Q: The target is the zinc finger C2H2 protein ECU06_1150 from Encephalitozoon cuniculi.

Target sequence: MRCEWEGCQEEIGDNVRGHLLSHIEKDEEARCLWKDCARYGEAQASKHALLAHARRHTGERPFECHLCGKDYTRSDPLKKHLLRHEAVDSKNENLIRKIEYLGQLLAEYRRESLRIMNDIESIRYNIQAMSRKIAYETKGNKSSL

Starting minibinder: GGREARRIRREARQVERDIRAVTRARPRNLRRLDRLEALLREVAADPGSGAVERKVREAERINRKLARYLRDIRRTRRNVERLSSQ

Folding the sequences together gives this model.
């Protein structure tokens, strides 16, 4: 991209930040001198603030969310975005407590499932044995002399 | 005795039907148990994921189905124990 800073005729390569800093560090008053800037010549609060402002002109987005990677040209929208993550993290903590409770129930379900596996055949056998016992008692009464 | 024998036979047939029902439902409920465990592991591995809420909702649905199955099994076991004591 072509640099539009006053007096610069250079193409900006891969080191956009370093190129902008070379202009900013030359001027003690921290003024943006980018062509057609609405704030041309106005002193910024610091050279750091000037660098952040100048990235509007170069399309650089240095304020990156470390949680999701979304980036911004200024710190204020990033700060607001991080507050949304904090709200989501609190909601996720409540959901994680629900998961831990379900995990405790999972251990109970696994123990009961093992008992069910062992008990199903025993239960079936007991019912069949009881049914045979009742059938023999009924036949014994009918076959009496 | 013969009225009591007929009552016991009716109860035994009902319990046998209940046993068959919980036995038929067992494979799908074991799959539900595996799925519930997988969901819990996925949330633990990535608690910041945007999918956590959906996975917890699915885990809650599965838990309700498993809880119903456990109630059916526990009821069936109690009924068998009652008949066996006669």
């Amino acid at each position: 991209m072509r640099c539009e800073w006053e007096g610069c005729q250079e193409e900006i390569g891969d080191n956009v930040r370093g190129h902008l800093l070379s202009h900013i560090e030359k001027d003690e008053e921290a003024r943006c001198l980018w062509k057609d800037c609405a704030r041309y010549g106005e002193a910024q609060a610091s050279k750091h603030a000037l660098l952040a402002h100048a990235r509007r002109h170069t399309g650089e987005r240095p304020f990156e969310c470390h949680l999701c990677g979304k980036d911004y040209t200024r710190s204020d929208p990033l700060k607001k975005h991080l507050l949304r993550h904090e709200a989501v993290d609190s909601k996720n903590e409540n959901l994680i407590r629900k998961i831990e409770y379900l995990g405790q129930l999972l251990a109970e379900y696994r123990r009961e499932s093992l008992r069910i596996m062992n008990d199903i055949e025993s239960i079936r056998y007991n019912i069949q044995a009881m049914s045979r016992k009742i059938a023999y008692e009924t036949k014994g009464n009918k076959s009496s002399l | 005795g013969g009225r009591e024998a007929r009552r016991i036979r009716r109860e035994a047939r009902q319990v046998e039907r209940d046993i068959r029902a919980v036995t038929r439902a067992r494979p799908r409920n074991l799959r539900r148990l595996d799925r519930l465990e997988a969901l819990l592991r996925e949330v633990a591995a990535d608690p910041g994921s945007g999918a956590v809420e959906r996975k917890v909702r699915e885990a809650e649905r599965i838990n309700r189905k498993l809880a119903r199955y456990l109630r059916d099994i526990r009821r069936t076991r109690r009924n068998v124990e009652r008949l066996s004591s006669q």

A: All structures and binding outcomes here are computed rather than measured.

Q: Does giving the binder methionine in place of Arg9, tryptophan in place of Glu16 and leucine in place of Pro47 compromise binding?

A: No, predicted binding about matches the start, which remains the baseline. Positions 9 and 16 lie in the first helix and 47 in the loop. Neither design docks convincingly, so there are no contacts to compare.

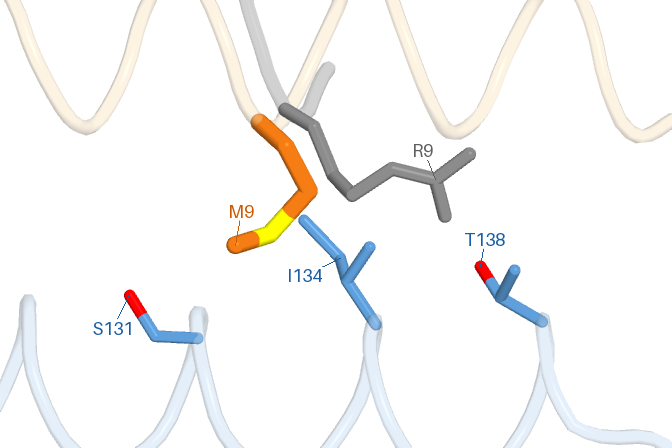
Methionine (orange) in place of Arg9 (gray), with target Ser131, Ile134 and Thr138 in blue. Dashes in these pictures mark polar contacts in a single prediction; only those that persist from model to model count as bonds in the text.

Q: Do arginine in place of Asp34, phenylalanine in place of Val56 and glutamine in place of Asn63 improve affinity?

A: No, predicted affinity drops, and the baseline stays. The mutations span both binder helices, but with the pose still uncertain, the loss is unexplained.

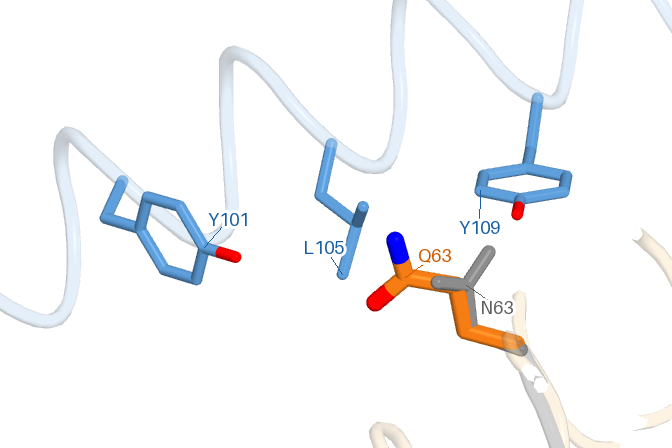
Glutamine in place of Asn63, with the old binder overlaid on the new pose beside target Tyr101, Leu105 and Tyr109.

Q: Before I order phenylalanine in place of Ala12 and leucine in place of Thr23, do they hurt binding?

A: No, they are predicted to be essentially neutral. The extra hydrophobic bulk on the first helix yields no dependable pose, and neither mutation is kept.

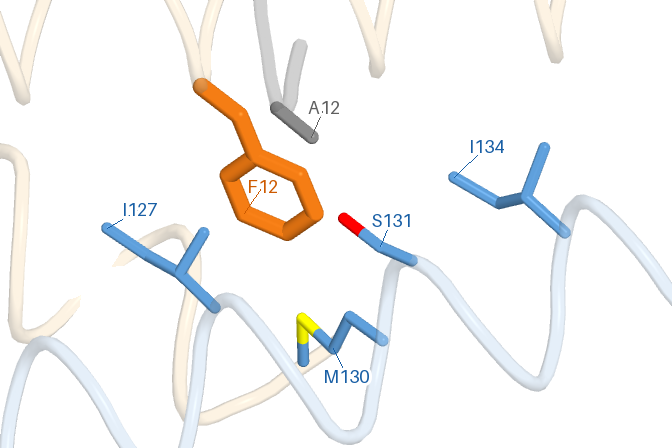
Phenylalanine in place of Ala12, with target Ile127, Met130, Ser131 and Ile134.

Q: Are serine in place of Glu37 and isoleucine in place of Leu70 tolerated without loss of affinity?

A: Yes, modelled affinity is about unchanged. With one mutation in each helix, the binder still cannot be placed reliably, and the start remains the baseline.

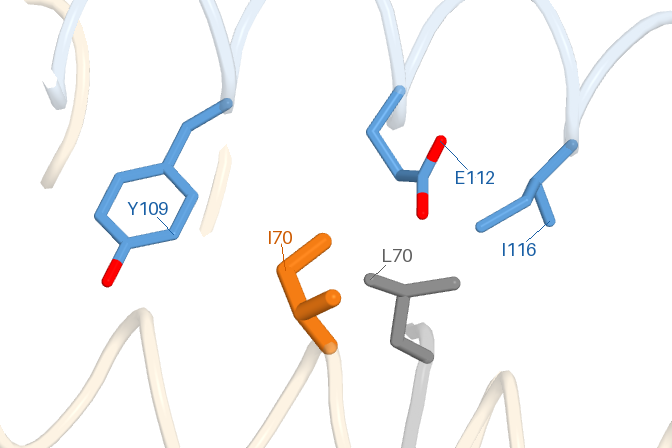
Isoleucine in place of Leu70, with target Tyr109, Glu112 and Ile116.

Q: Do leucine in place of Val43 and methionine in place of Asn63 compromise binding?

A: No, they bring a large predicted improvement and set a new baseline. A credible pose now appears: Leu43 in the binder's first helix rests against target Ile99, and Met63 in the second meets target Leu102, Leu105 and Tyr109. Longer nonpolar side chains plausibly suit this hydrophobic stretch, though neither mutation can be credited alone.

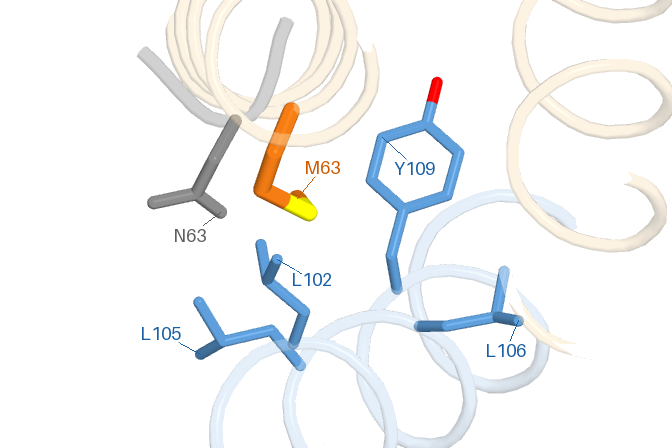
Methionine in place of Asn63, with target Leu102, Leu105, Leu106 and Tyr109.

Q: Does affinity improve with isoleucine in place of Leu43, glutamine in place of Glu60 and valine in place of Thr76?

A: No, computed affinity falls sharply and the pose becomes uncertain, so the baseline holds. There, binder Leu43 touches target Ile99 and binder Thr76 touches target Ile120, while binder Glu60 lies against target Leu102 and forms a salt bridge with target Lys98. Neutral glutamine cannot keep that charge pairing, which is one possible cause.

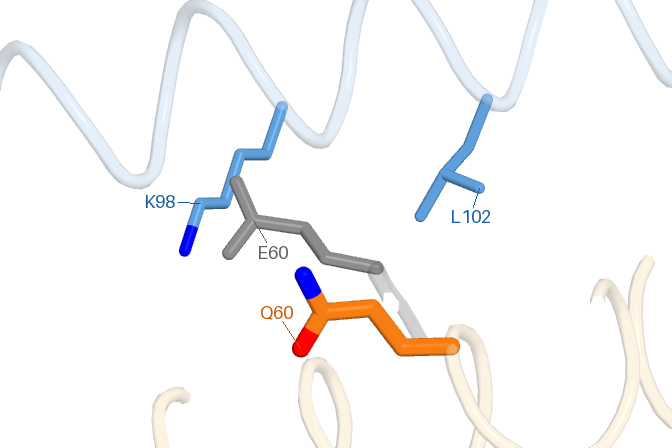
Glutamine in place of Glu60, with target Lys98 and Leu102.

Q: Before glutamine in place of Arg20 and alanine in place of Val80 go on the order sheet, do they hurt binding?

A: No, they are predicted to help greatly, and both join the baseline. In the binder's first helix, Arg20 has no consistent partner, and Gln20 only grazes target Arg124. In the second, Ala80 meets target Ile123 just as valine does. Less positive charge near an arginine, or less crowding, might help, but the contacts do not explain so large a gain.

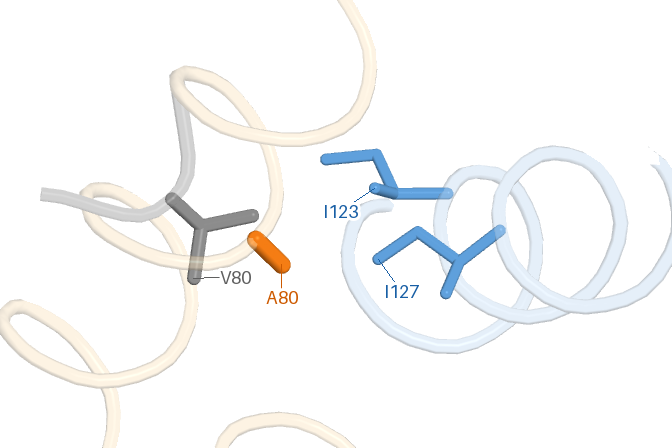
Alanine in place of Val80, with target Ile123 and Ile127.

Q: Are glutamine in place of Met63 and valine in place of Ala80 tolerated?

A: No, much of the predicted affinity is lost, and neither is kept. The baseline sets Met63 against target Leu102, Leu105 and Tyr109, and its Ala80 against target Ile123, whereas the variant has no reliable placement. This round disturbs one mutation from each successful pair, so either or both could be responsible.

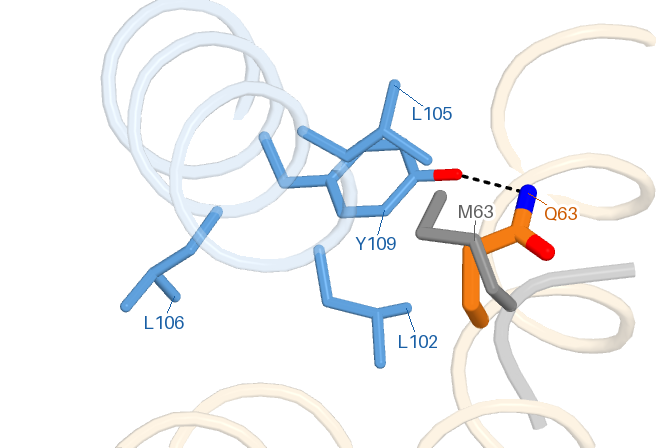
Glutamine in place of Met63, with target Leu102, Leu105, Leu106 and Tyr109.

Q: Do isoleucine in place of Leu43 and threonine in place of Tyr69 compromise binding?

A: No, modelled binding about matches the baseline, which stands. Isoleucine keeps the contact with target Ile99, suggesting that either isomer fits. On the binder's second helix, Tyr69 only brushes target Tyr109 and Met117, while threonine hydrogen-bonds to that Tyr109. New hydrogen bonds elsewhere may offset lost packing against target Leu106.

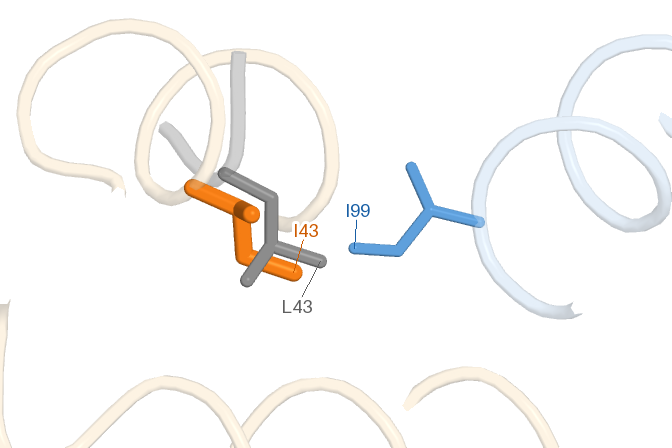
Isoleucine in place of Leu43, with target Ile99.

Q: Do aspartate in place of Leu36 and tyrosine in place of Glu53 improve affinity?

A: No, expected affinity is steady, and the baseline is unchanged. Binder position 36, in the first helix, still touches target Leu106 despite its new charge. In the second, tyrosine gives up glutamate's salt bridge with target Lys91 and its contact with target Leu95. That bridge may be dispensable, or offset by a new one between binder Asp34 and target Arg110.

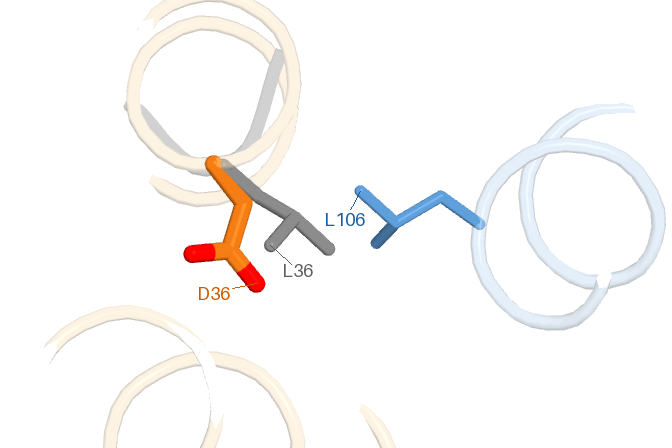
Aspartate in place of Leu36, with target Leu106.

Q: Before I order leucine in place of Arg9, glutamate in place of Leu33 and leucine in place of Ile73, does binding suffer?

A: No, predicted binding improves, and all three enter the baseline. Binder Leu9 keeps arginine's contact with target Ile134 and adds target Ser131. Binder Glu33 still lies against target Leu106, Tyr109 and Arg110, and now forms a salt bridge with that arginine, as does binder Asp34. On the second helix, position 73 meets target Ser113, Ile116 and Met117 with either side chain. Better charge pairing is a plausible contributor, but no mutation is isolated.

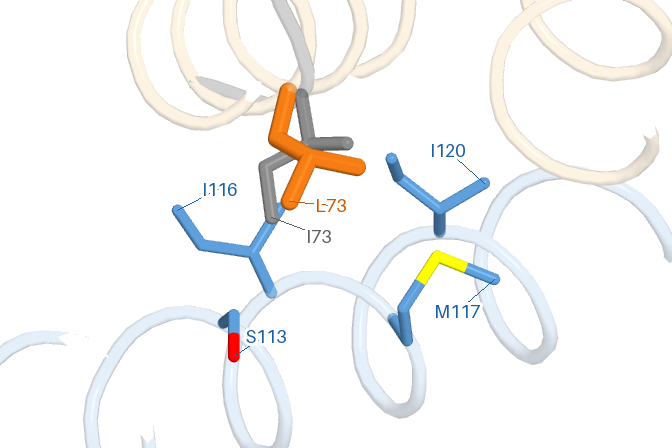
Leucine in place of Ile73, with target Ser113, Ile116, Met117 and Ile120.

Q: Are isoleucine in place of Pro47, tyrosine in place of Met63 and tyrosine in place of Arg77 tolerated?

A: No, computed affinity drops heavily, so none is carried forward. Loop position 47 trades glancing contacts with target Asn92 and Leu95 for packing against target Ile96. Binder Tyr63 keeps target Leu102 and Leu105 but misses Tyr109. Binder Tyr77 loses arginine's salt bridge with target Asp119 and exchanges target Ile116 for Ile123, while binder Leu73 loses target Ile116 and Met117. The missing charge and bulky rings may together unsettle the second helix.

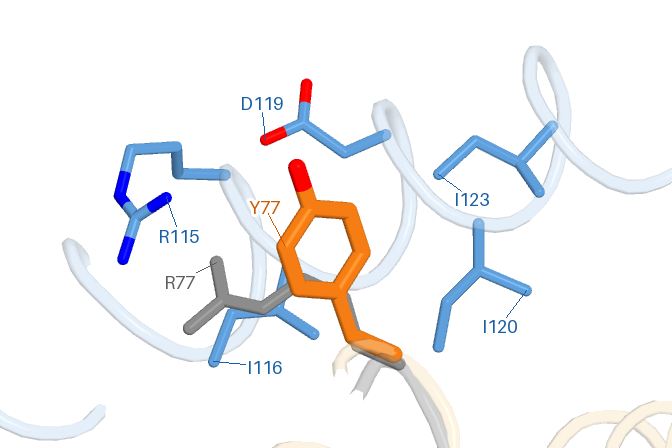
Tyrosine in place of Arg77, with target Arg115, Ile116, Asp119, Ile120 and Ile123.

Q: Do glutamine in place of Leu9, isoleucine in place of Leu43 and histidine in place of Met63 compromise binding?

A: No, the prediction is about level, and the baseline stays. Binder Gln9 leaves target Ile134 but hydrogen-bonds to target Ser131, and binder Ile43 keeps target Ile99. Histidine retains target Leu102 and Leu105 without reaching Tyr109, so losing that contact alone probably does not explain the previous round.

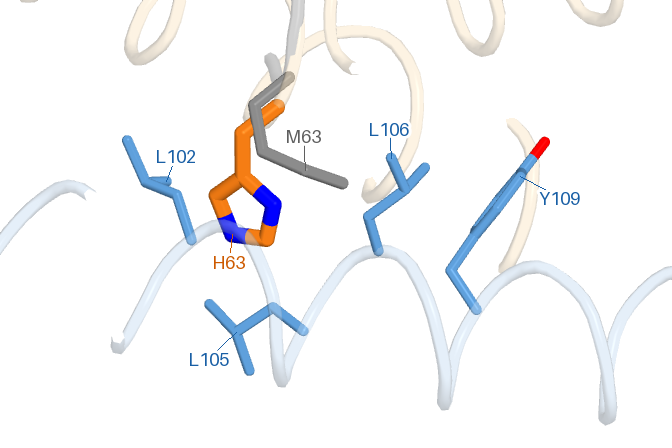
Histidine in place of Met63, with target Leu102, Leu105, Leu106 and Tyr109.

Q: Does affinity improve with glutamine in place of Leu9, asparagine in place of Met63 and valine in place of Thr76?

A: No, predicted affinity holds steady, and nothing is kept. Binder Gln9 retains target Ser131 and Ile134, adding a hydrogen bond to the serine's backbone. Binder Asn63 reaches only target Leu102, so methionine appears dispensable in this background. Valine, like threonine, meets target Ile120. With binder Val76 and Ile43 each tolerated in other combinations, losing Glu60 becomes the likeliest cause of the sixth round's drop.

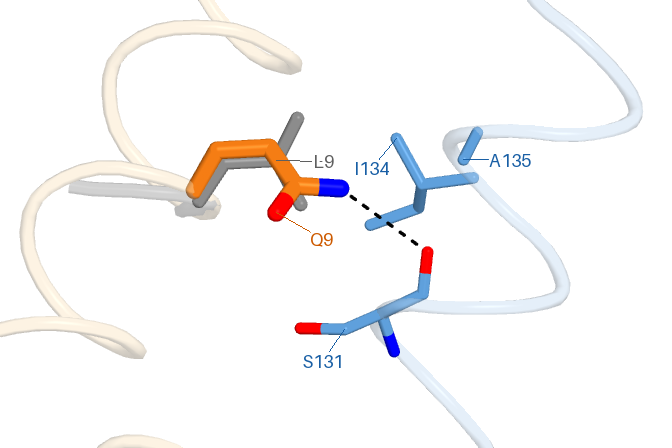
Glutamine in place of Leu9, with target Ser131, Ile134 and Ala135.

Q: Which design is best overall?

A: The one from the eleventh round, predicted to bind far better than the start, with a confidently modelled interface. It carries Leu9, Gln20, Glu33, Leu43, Met63, Leu73 and Ala80.

Final sequence: GGREARRILREARQVERDIQAVTRARPRNLRREDRLEALLRELAADPGSGAVERKVREAERIMRKLARYLRDLRRTRRNAERLSSQ

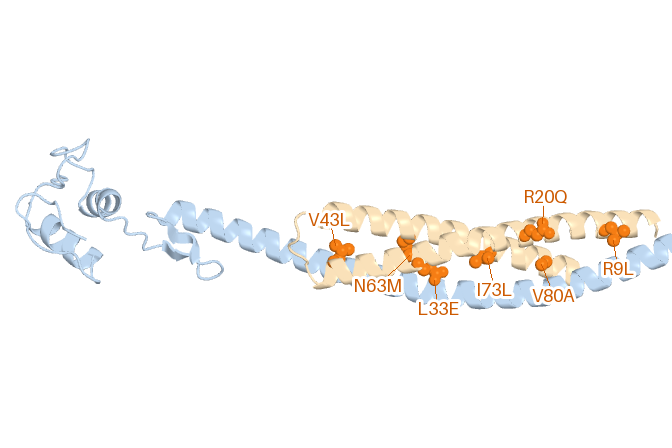
The whole final complex, with the target pale blue, the binder pale orange and side chains that differ from the start as orange spheres.

Q: What does this target want from a binder?

A: The predictions favor nonpolar side chains along its helical face: leucine or isoleucine at binder position 43 against target Ile99, leucine at 73 against target Ile116 and Met117, and a small alanine at 80 against target Ile123. Methionine at binder position 63 covers target Leu102, Leu105 and Tyr109, though histidine and asparagine are tolerated in the improved background. Binder position 9 accepts leucine or glutamine.

They also favor complementary charges beside that face: binder Glu60 with target Lys98, binder Glu33 and Asp34 with target Arg110, and binder Arg77 with target Asp119.

They argue against neutralizing binder Glu60 or Arg77, putting glutamine or tyrosine at 63, or returning to valine at 80. Each of these preferences is inferred from mutations made in combination.